The target is the enhanced serine sensitivity protein SseB C-terminal domain-containing protein from Listeria monocytogenes.

Target sequence, possibly a single domain of the protein: FLEEEMLNIKSGEQLSIGLPENVPRLLENNLITYFEKNQKINSAYLLQILRRQRDKSLLLVVDFNGGEDEFQRMVRELEMSITTEDIFEVISLDTDFSKEITEGKTPIYNKQ

Starting nanobody, numbered sequentially along the chain: EVQLVESGGGLVQAGGSLRLSCVASGIIYELFLQAWYRQPPGNERDWVATIGRIRSKEADSVKGRFTVSRDNAKNTLYLQMNSLEPEDTATYYCWDLYNRIWGQGTLVTVSS

Structure prediction before any mutation:
Amino acid sequence: FLEEEMLNIKSGEQLSIGLPENVPRLLENNLITYFEKNQKINSAYLLQILRRQRDKSLLLVVDFNGGEDEFQRMVRELEMSITTEDIFEVISLDTDFSKEITEGKTPIYNKQ
Amino acid sequence: EVQLVESGGGLVQAGGSLRLSCVASGIIYELFLQAWYRQPPGNERDWVATIGRIRSKEADSVKGRFTVSRDNAKNTLYLQMNSLEPEDTATYYCWDLYNRIWGQGTLVTVSS
Repeated sequence: FLEEEMLNIKSGEQLSIGLPENVPRLLENNLITYFEKNQKINSAYLLQILRRQRDKSLLLVVDFNGGEDEFQRMVRELEMSITTEDIFEVISLDTDFSKEITEGKTPIYNKQ
Repeated sequence: EVQLVESGGGLVQAGGSLRLSCVASGIIYELFLQAWYRQPPGNERDWVATIGRIRSKEADSVKGRFTVSRDNAKNTLYLQMNSLEPEDTATYYCWDLYNRIWGQGTLVTVSS
């Protein structure tokens, strides 16, 4: 998916959230391997946040069917699996924000 | 509604240190991406540092001198600024991705 969404922030700041262009294969493989092991993950989206000044962050949005303690454990386990130098964030697919930024995008993982 | 309030700015001699605070109130979301920006006199707002749940990153121009951190129990974002230089003189702003808001800013003046 090559589509980007422009979000206007208060005070005129612009920010793009969309599909990442060049995801390292090792990162993608590590993520998929983790998702297949965690029965509470229904799907996951990997997005990229760009600001005007080359500030790049990766954002993983997870459709997670578990409690808060389980979610926090997932976040810690993912952190140990990830080798990227980029800022990496994990949020749940359970807010208006998370649904807005994933609408119409292809997840990197769906549970079968 | 969420509000961000910066504090800790002031006048400091070159080589000195300051710690900025950004207190968030009314937050009902999980914290993930927050950042510090600065606006030197007569210039545009420039990125300083970003902190997420897993990692943080500082701009190359301040790397090794500035450190971003967060105390989730106090809903407070920090910027520790060491080895200050006159070029660091600016109004410093905190920013929150989820709520799409800026703080009011706190002025830092570094004298030679």

All structures and effects described here were computed, not measured, by comparing predicted interfaces.

The first step changed the binder's threonine 50 to serine, in CDR2. The starting design could not be placed reliably on the target, so Thr50 had no known partners. Predicted affinity matched that of the start. Removing a methyl group left the placement just as uncertain, and the starting design remained the running best.

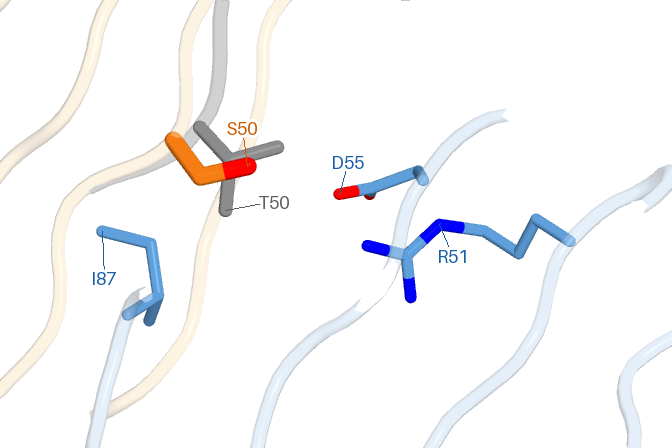
Threonine 50 to serine beside target Arg51, Asp55 and Ile87, with the old side chain gray, the new one orange and the target's residues blue. Only one of the repeated predictions is pictured each time, with dashes for its possible hydrogen bonds; the description keeps to bonds found in a majority of the models.

The second step combined isoleucine 54 to glutamine, in CDR2, with tyrosine 98 to arginine, in CDR3. Neither old residue had contacts that could be trusted. Predicted binding went up, and the double mutant became the running best. A defined complex emerged, with Gln54 against Val75 and Glu79 of a target helix and Arg98 grazing target Thr95 and Phe97. Glutamine may suit a surface that is partly nonpolar and partly charged, but the gain could not be assigned to either mutation alone.

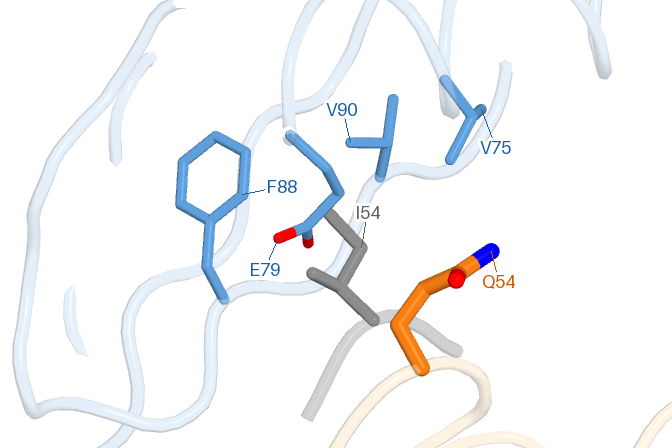
Isoleucine 54 to glutamine, with target Val75, Glu79, Phe88 and Val90.

Next came glycine 52 to arginine together with serine 56 to lysine, both in CDR2. Gly52 had lightly touched target Glu89, and Ser56 target Ile87. For predicted binding, the pair was strongly detrimental. The complex lost its defined arrangement. Two long, positive side chains may have crowded the loop, although their separate effects were unknown.

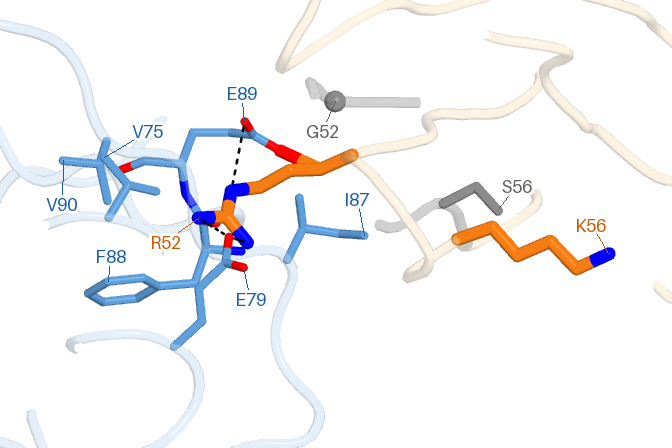
Glycine 52 to arginine and serine 56 to lysine, with target Val75, Glu79 and Ile87 through Val90.

The fourth step took leucine 33 to methionine in CDR1, where the leucine brushed target Ile49, Ser57, Ile87 and Glu89. The expected effect on affinity was detrimental. The variant had no dependable placement, suggesting that branched leucine fitted this spot better than the longer, more flexible methionine.

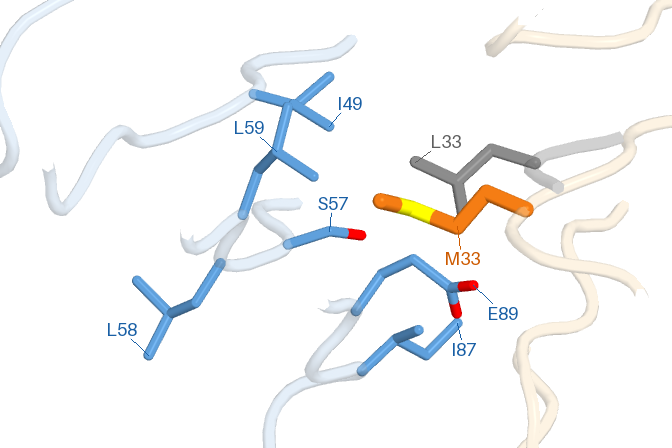
Leucine 33 to methionine, with target Ile49, Ser57, Leu58, Leu59, Ile87 and Glu89.

Its CDR1 neighbor was then changed, phenylalanine 32 to tryptophan. The phenyl ring had rested against target Glu89, Ile91 and Phe97. Predicted affinity increased, making this variant the running best. Trp32 itself held no consistent contact with the target. Elsewhere, binder Thr50 gained a hydrogen bond to target Arg51, while binder Asp46 lost a salt bridge with target Arg54. These contacts did not readily explain the gain, which may have been indirect.

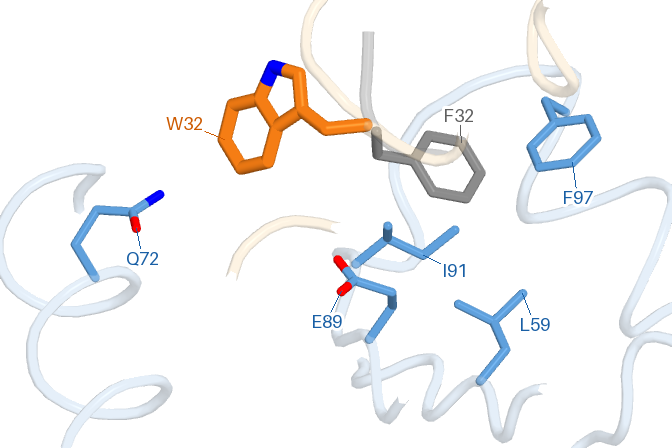
Phenylalanine 32 to tryptophan, with target Leu59, Gln72, Glu89, Ile91 and Phe97.

The sixth step paired leucine 31 to tyrosine, in CDR1, with lysine 57 to serine, in CDR2. Leu31 had no regular partner, whereas Lys57 lay against target Ile87. Modelled binding fell far below the running best, and the nanobody could no longer be positioned with confidence. Serine lacks both the reach and the charge of lysine, but the added bulk of tyrosine could also have been responsible.

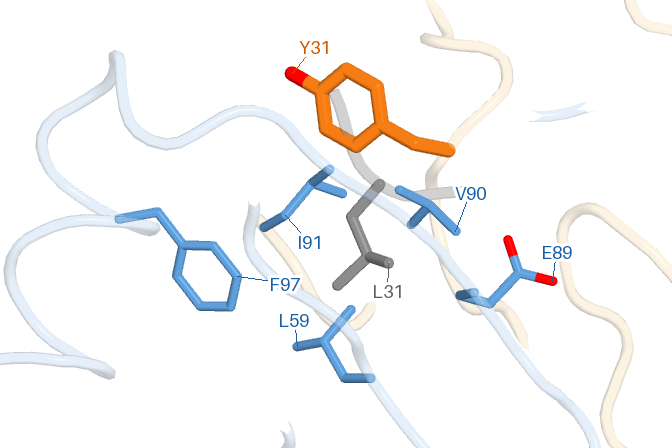
Leucine 31 to tyrosine, laid onto the earlier design's pose, with target Leu59, Glu89, Val90, Ile91 and Phe97.

The following mutation was glycine 52 to proline, at a binder position in slight contact with target Ile87 and Glu89. For binding to the target, it was predicted to be highly detrimental. No reliable complex remained. Proline restricts the backbone and adds bulk, and CDR2 probably needed the freedom or the small size of glycine.

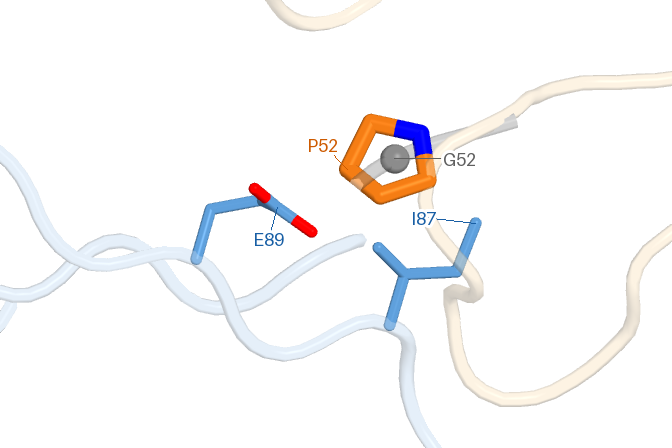
Glycine 52 to proline, laid onto the earlier design's pose, with target Ile87 and Glu89.

The eighth step changed leucine 31 to threonine, replacing a binder residue with no lasting hold on the target. No effect on affinity was expected, and the running best stood. Thr31 was equally uninvolved, which probably explains the tolerance. Binder Lys57 gained a salt bridge with target Asp86, and binder Trp102 gained packing and a hydrogen bond with target Ser11, without any net advantage.

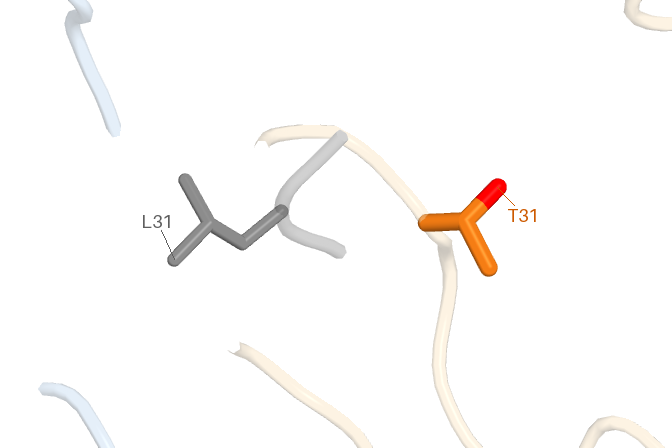
Leucine 31 to threonine, with the old binder laid onto the new pose and no target residue close enough to be drawn.

Back in CDR2, the next mutation was glutamine 54 to tyrosine. In the running best, the glutamine leaned on target Glu79. Computed affinity increased, and the tyrosine was carried forward. Tyr54 covered target Val75 as well as Glu79. Binder Asp46 and Lys57 formed salt bridges with target Arg54 and Asp86, respectively, while binder Trp102 left target Ile9. A broad ring with a polar tip plausibly suited this mixed face of the helix.

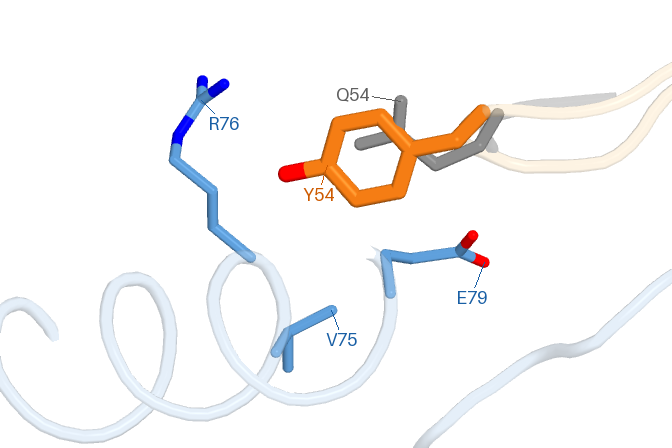
Glutamine 54 to tyrosine, with target Val75, Arg76 and Glu79.

The tenth step was arginine 55 to histidine. This CDR2 arginine formed a salt bridge with target Glu79, donated a hydrogen bond to the backbone of target Thr84 and lay along target Ile87. Predicted binding dropped sharply against the running best, and the binding arrangement became uncertain. Histidine is shorter and mostly uncharged, so it probably could not link the target's helix and loop as arginine had.

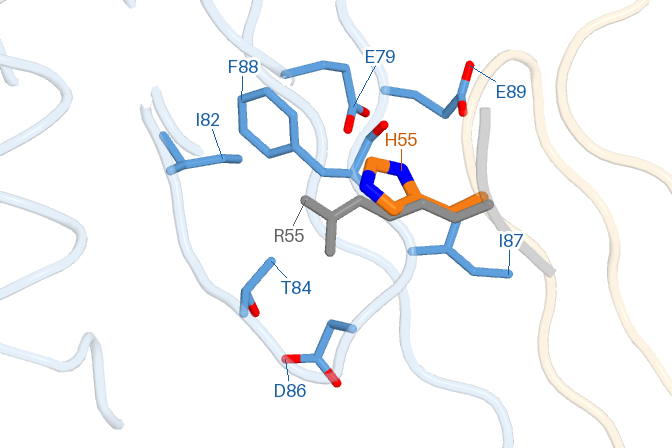
Arginine 55 to histidine, laid onto the earlier design's pose, with target Glu79, Ile82, Thr84 and Asp86 through Glu89.

A reversion followed in CDR1, tryptophan 32 to phenylalanine. By now the tryptophan was just skimming target Glu89. For predicted binding the mutation was neutral, so Trp32 stayed. Phe32 settled against target Glu89 and Ile91. The earlier advantage of tryptophan did not reappear with Tyr54 in the binder, suggesting that it was modest or depended on the surrounding sequence.

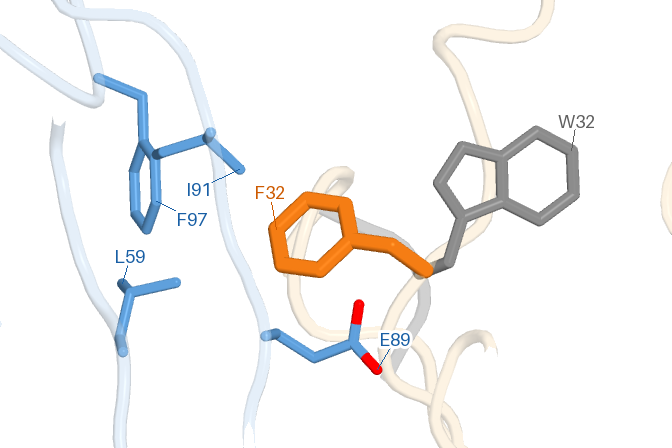
Tryptophan 32 to phenylalanine, with target Leu59, Glu89, Ile91 and Phe97.

The twelfth step took arginine 53 to valine in CDR2, at a residue that made a backbone hydrogen bond with target Glu89. The predicted effect on affinity was severely detrimental. The variant found no well-defined position on the target. Valine keeps the same backbone groups, so the cause may have been the loss of a positive charge near Glu89, or a branched side chain altering the loop's shape.

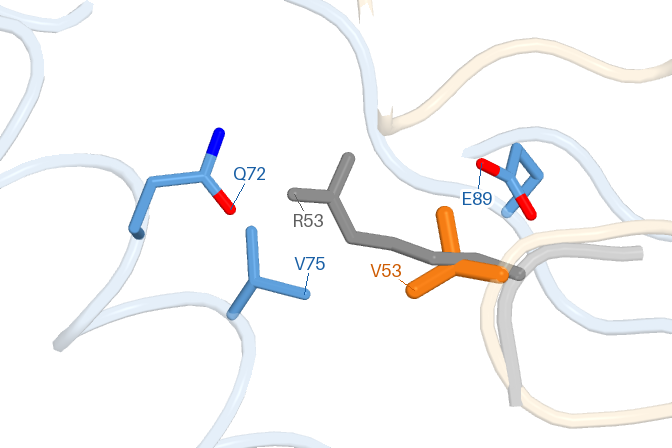
Arginine 53 to valine, with target Gln72, Val75 and Glu89.

Then came glycine 52 to aspartate, with the binder's glycine still lightly touching target Ile87 and Glu89. Predicted affinity decreased greatly relative to the running best, and the complex was again unresolved. A negative charge beside Glu89 may have contributed. Taken with the proline and arginine variants, however, the simpler inference was that this position had little room for a side chain.

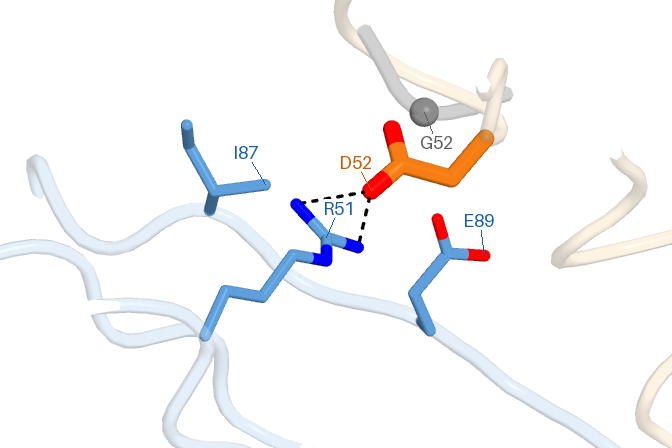
Glycine 52 to aspartate, with target Arg51, Ile87 and Glu89.

The fourteenth step tried arginine 55 to tyrosine, replacing the binder residue that engaged target Glu79, Ile87 and the Thr84 backbone. Computed binding was far down on the running best. As with histidine, no trustworthy placement survived. Neither ring could stand in for arginine, which pointed to a need for its positive charge and flexible reach.

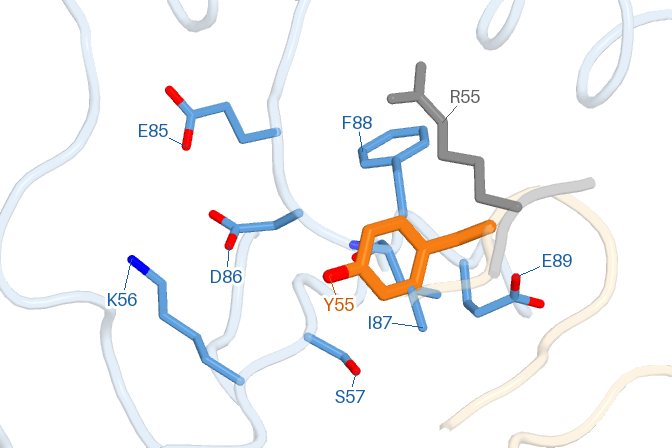
Arginine 55 to tyrosine, laid onto the earlier design's pose, with target Lys56, Ser57 and Glu85 through Glu89.

The next mutation, tyrosine 54 to serine, removed the binder ring lying over target Val75 and Glu79. It was predicted to be detrimental to binding. Ser54 made only glancing contact with target Glu79 and Glu89. Binder Trp32 picked up target Leu59 and Glu89, and binder Trp102 regained target Ile9, but these did not compensate. Serine was probably too small to cover the helix.

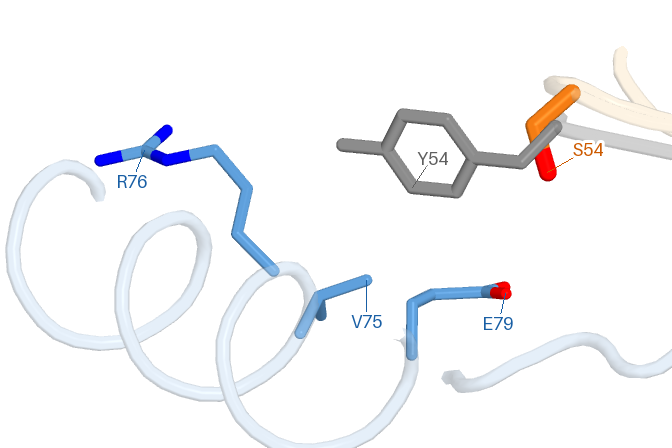
Tyrosine 54 to serine, with target Val75, Arg76 and Glu79.

The sixteenth step, tyrosine 54 to isoleucine, put the binder's original residue in place of that same ring on target Val75 and Glu79. The expected effect on affinity was strongly detrimental. Ile54 kept both partners and added target Phe88, yet the salt bridges from binder Arg55 to target Glu79 and from binder Lys57 to target Asp86 disappeared. A branched, wholly nonpolar side chain may have shifted CDR2 at the expense of these charged pairs.

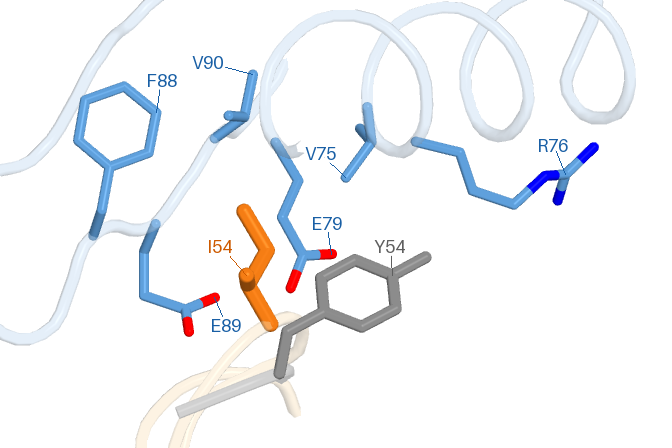
Tyrosine 54 to isoleucine, with target Val75, Arg76, Glu79, Phe88, Glu89 and Val90.

In CDR1, the next step changed tryptophan 32 to isoleucine, where the indole only brushed target Glu89. Predicted affinity increased, and the variant became the running best. Ile32 fitted against Glu89 and Ile91 on a target strand. Binder Tyr29 reached target Thr95, and binder Arg53 took over target Val75 from Tyr54, while binder Leu33 lost its packing against target Glu89. Phenylalanine had touched the same strand residues without benefit, so the compact isoleucine may have helped by letting the neighboring loops settle differently.

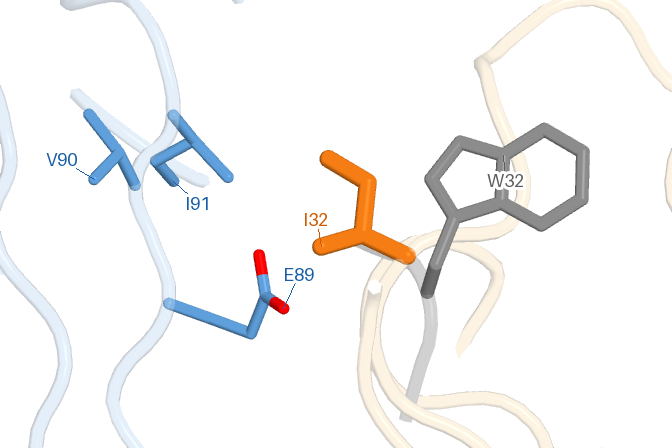
Tryptophan 32 to isoleucine, with target Glu89, Val90 and Ile91.

The eighteenth step was tryptophan 95 to leucine in CDR3, where the indole rested on target Leu15 and Arg51. Modelled binding was flat against the running best, and Trp95 was retained. Leu95 kept target Leu15 and exchanged Arg51 for Ile9. Binder Arg98 gained target Ile91, and binder Trp102 gained contact with target Gly12 and a backbone-to-backbone hydrogen bond with target Lys10. Binder Glu30 lost its hydrogen bond to target Gln72. Either hydrophobic side chain seemed able to serve this patch.

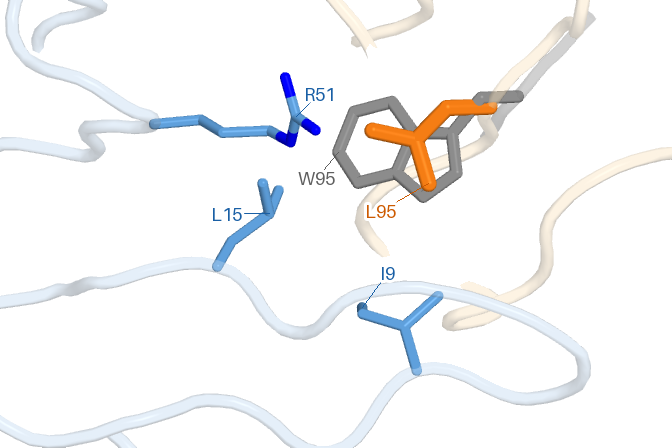
Tryptophan 95 to leucine, with target Ile9, Leu15 and Arg51.

The best design overall came from the seventeenth step and differed from the start by phenylalanine 32 to isoleucine, isoleucine 54 to tyrosine and tyrosine 98 to arginine. Its predicted binding was far better than that of the start, although the modelled interface was only moderately confident.

Final sequence: EVQLVESGGGLVQAGGSLRLSCVASGIIYELILQAWYRQPPGNERDWVATIGRYRSKEADSVKGRFTVSRDNAKNTLYLQMNSLEPEDTATYYCWDLRNRIWGQGTLVTVSS

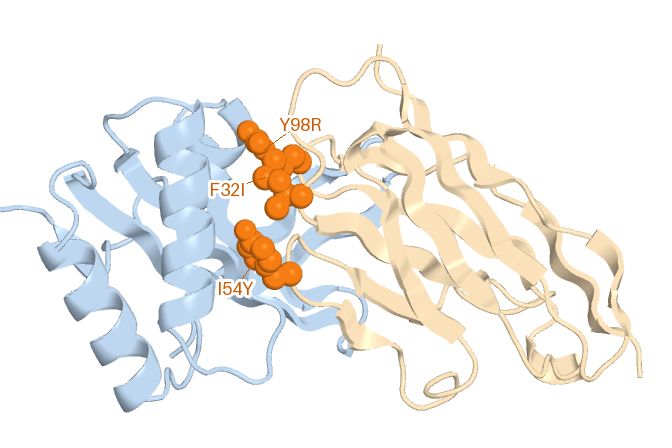
The whole final complex, with the target pale blue, the binder pale orange and the side chains that differ from the start as orange spheres.

Against this target, the predictions favored a binder anchored by CDR2. They favored glycine at binder position 52, followed by Arg53, which in the final model formed a salt bridge with target Glu89 and a hydrogen bond to the backbone of target Val90. Position 54 did best with tyrosine, a large ring with a polar tip, lying on target Arg76 and Glu79. Position 55 called for arginine, pairing with target Glu79 and hydrogen bonding to the backbone of target Thr84 and Asp86.

Around this core, the predictions favored branched hydrophobic residues in CDR1, with Ile32 against target Glu89 and Ile91 and leucine kept at 33. Binder position 95 accepted tryptophan or leucine over target Leu15, and position 31 tolerated threonine. Arg98 was carried along but never tested alone. Untested support came from framework Tyr37, Glu44 and Trp47 on the target's stretch from Arg51 to Asp55, and from CDR3 Leu97 and Arg100 around target Phe97. The choices predicted to weaken binding, and so best avoided, were replacing Gly52, Arg53 or Arg55, using serine or isoleucine at 54 or methionine at 33, and combining Tyr31 with Ser57.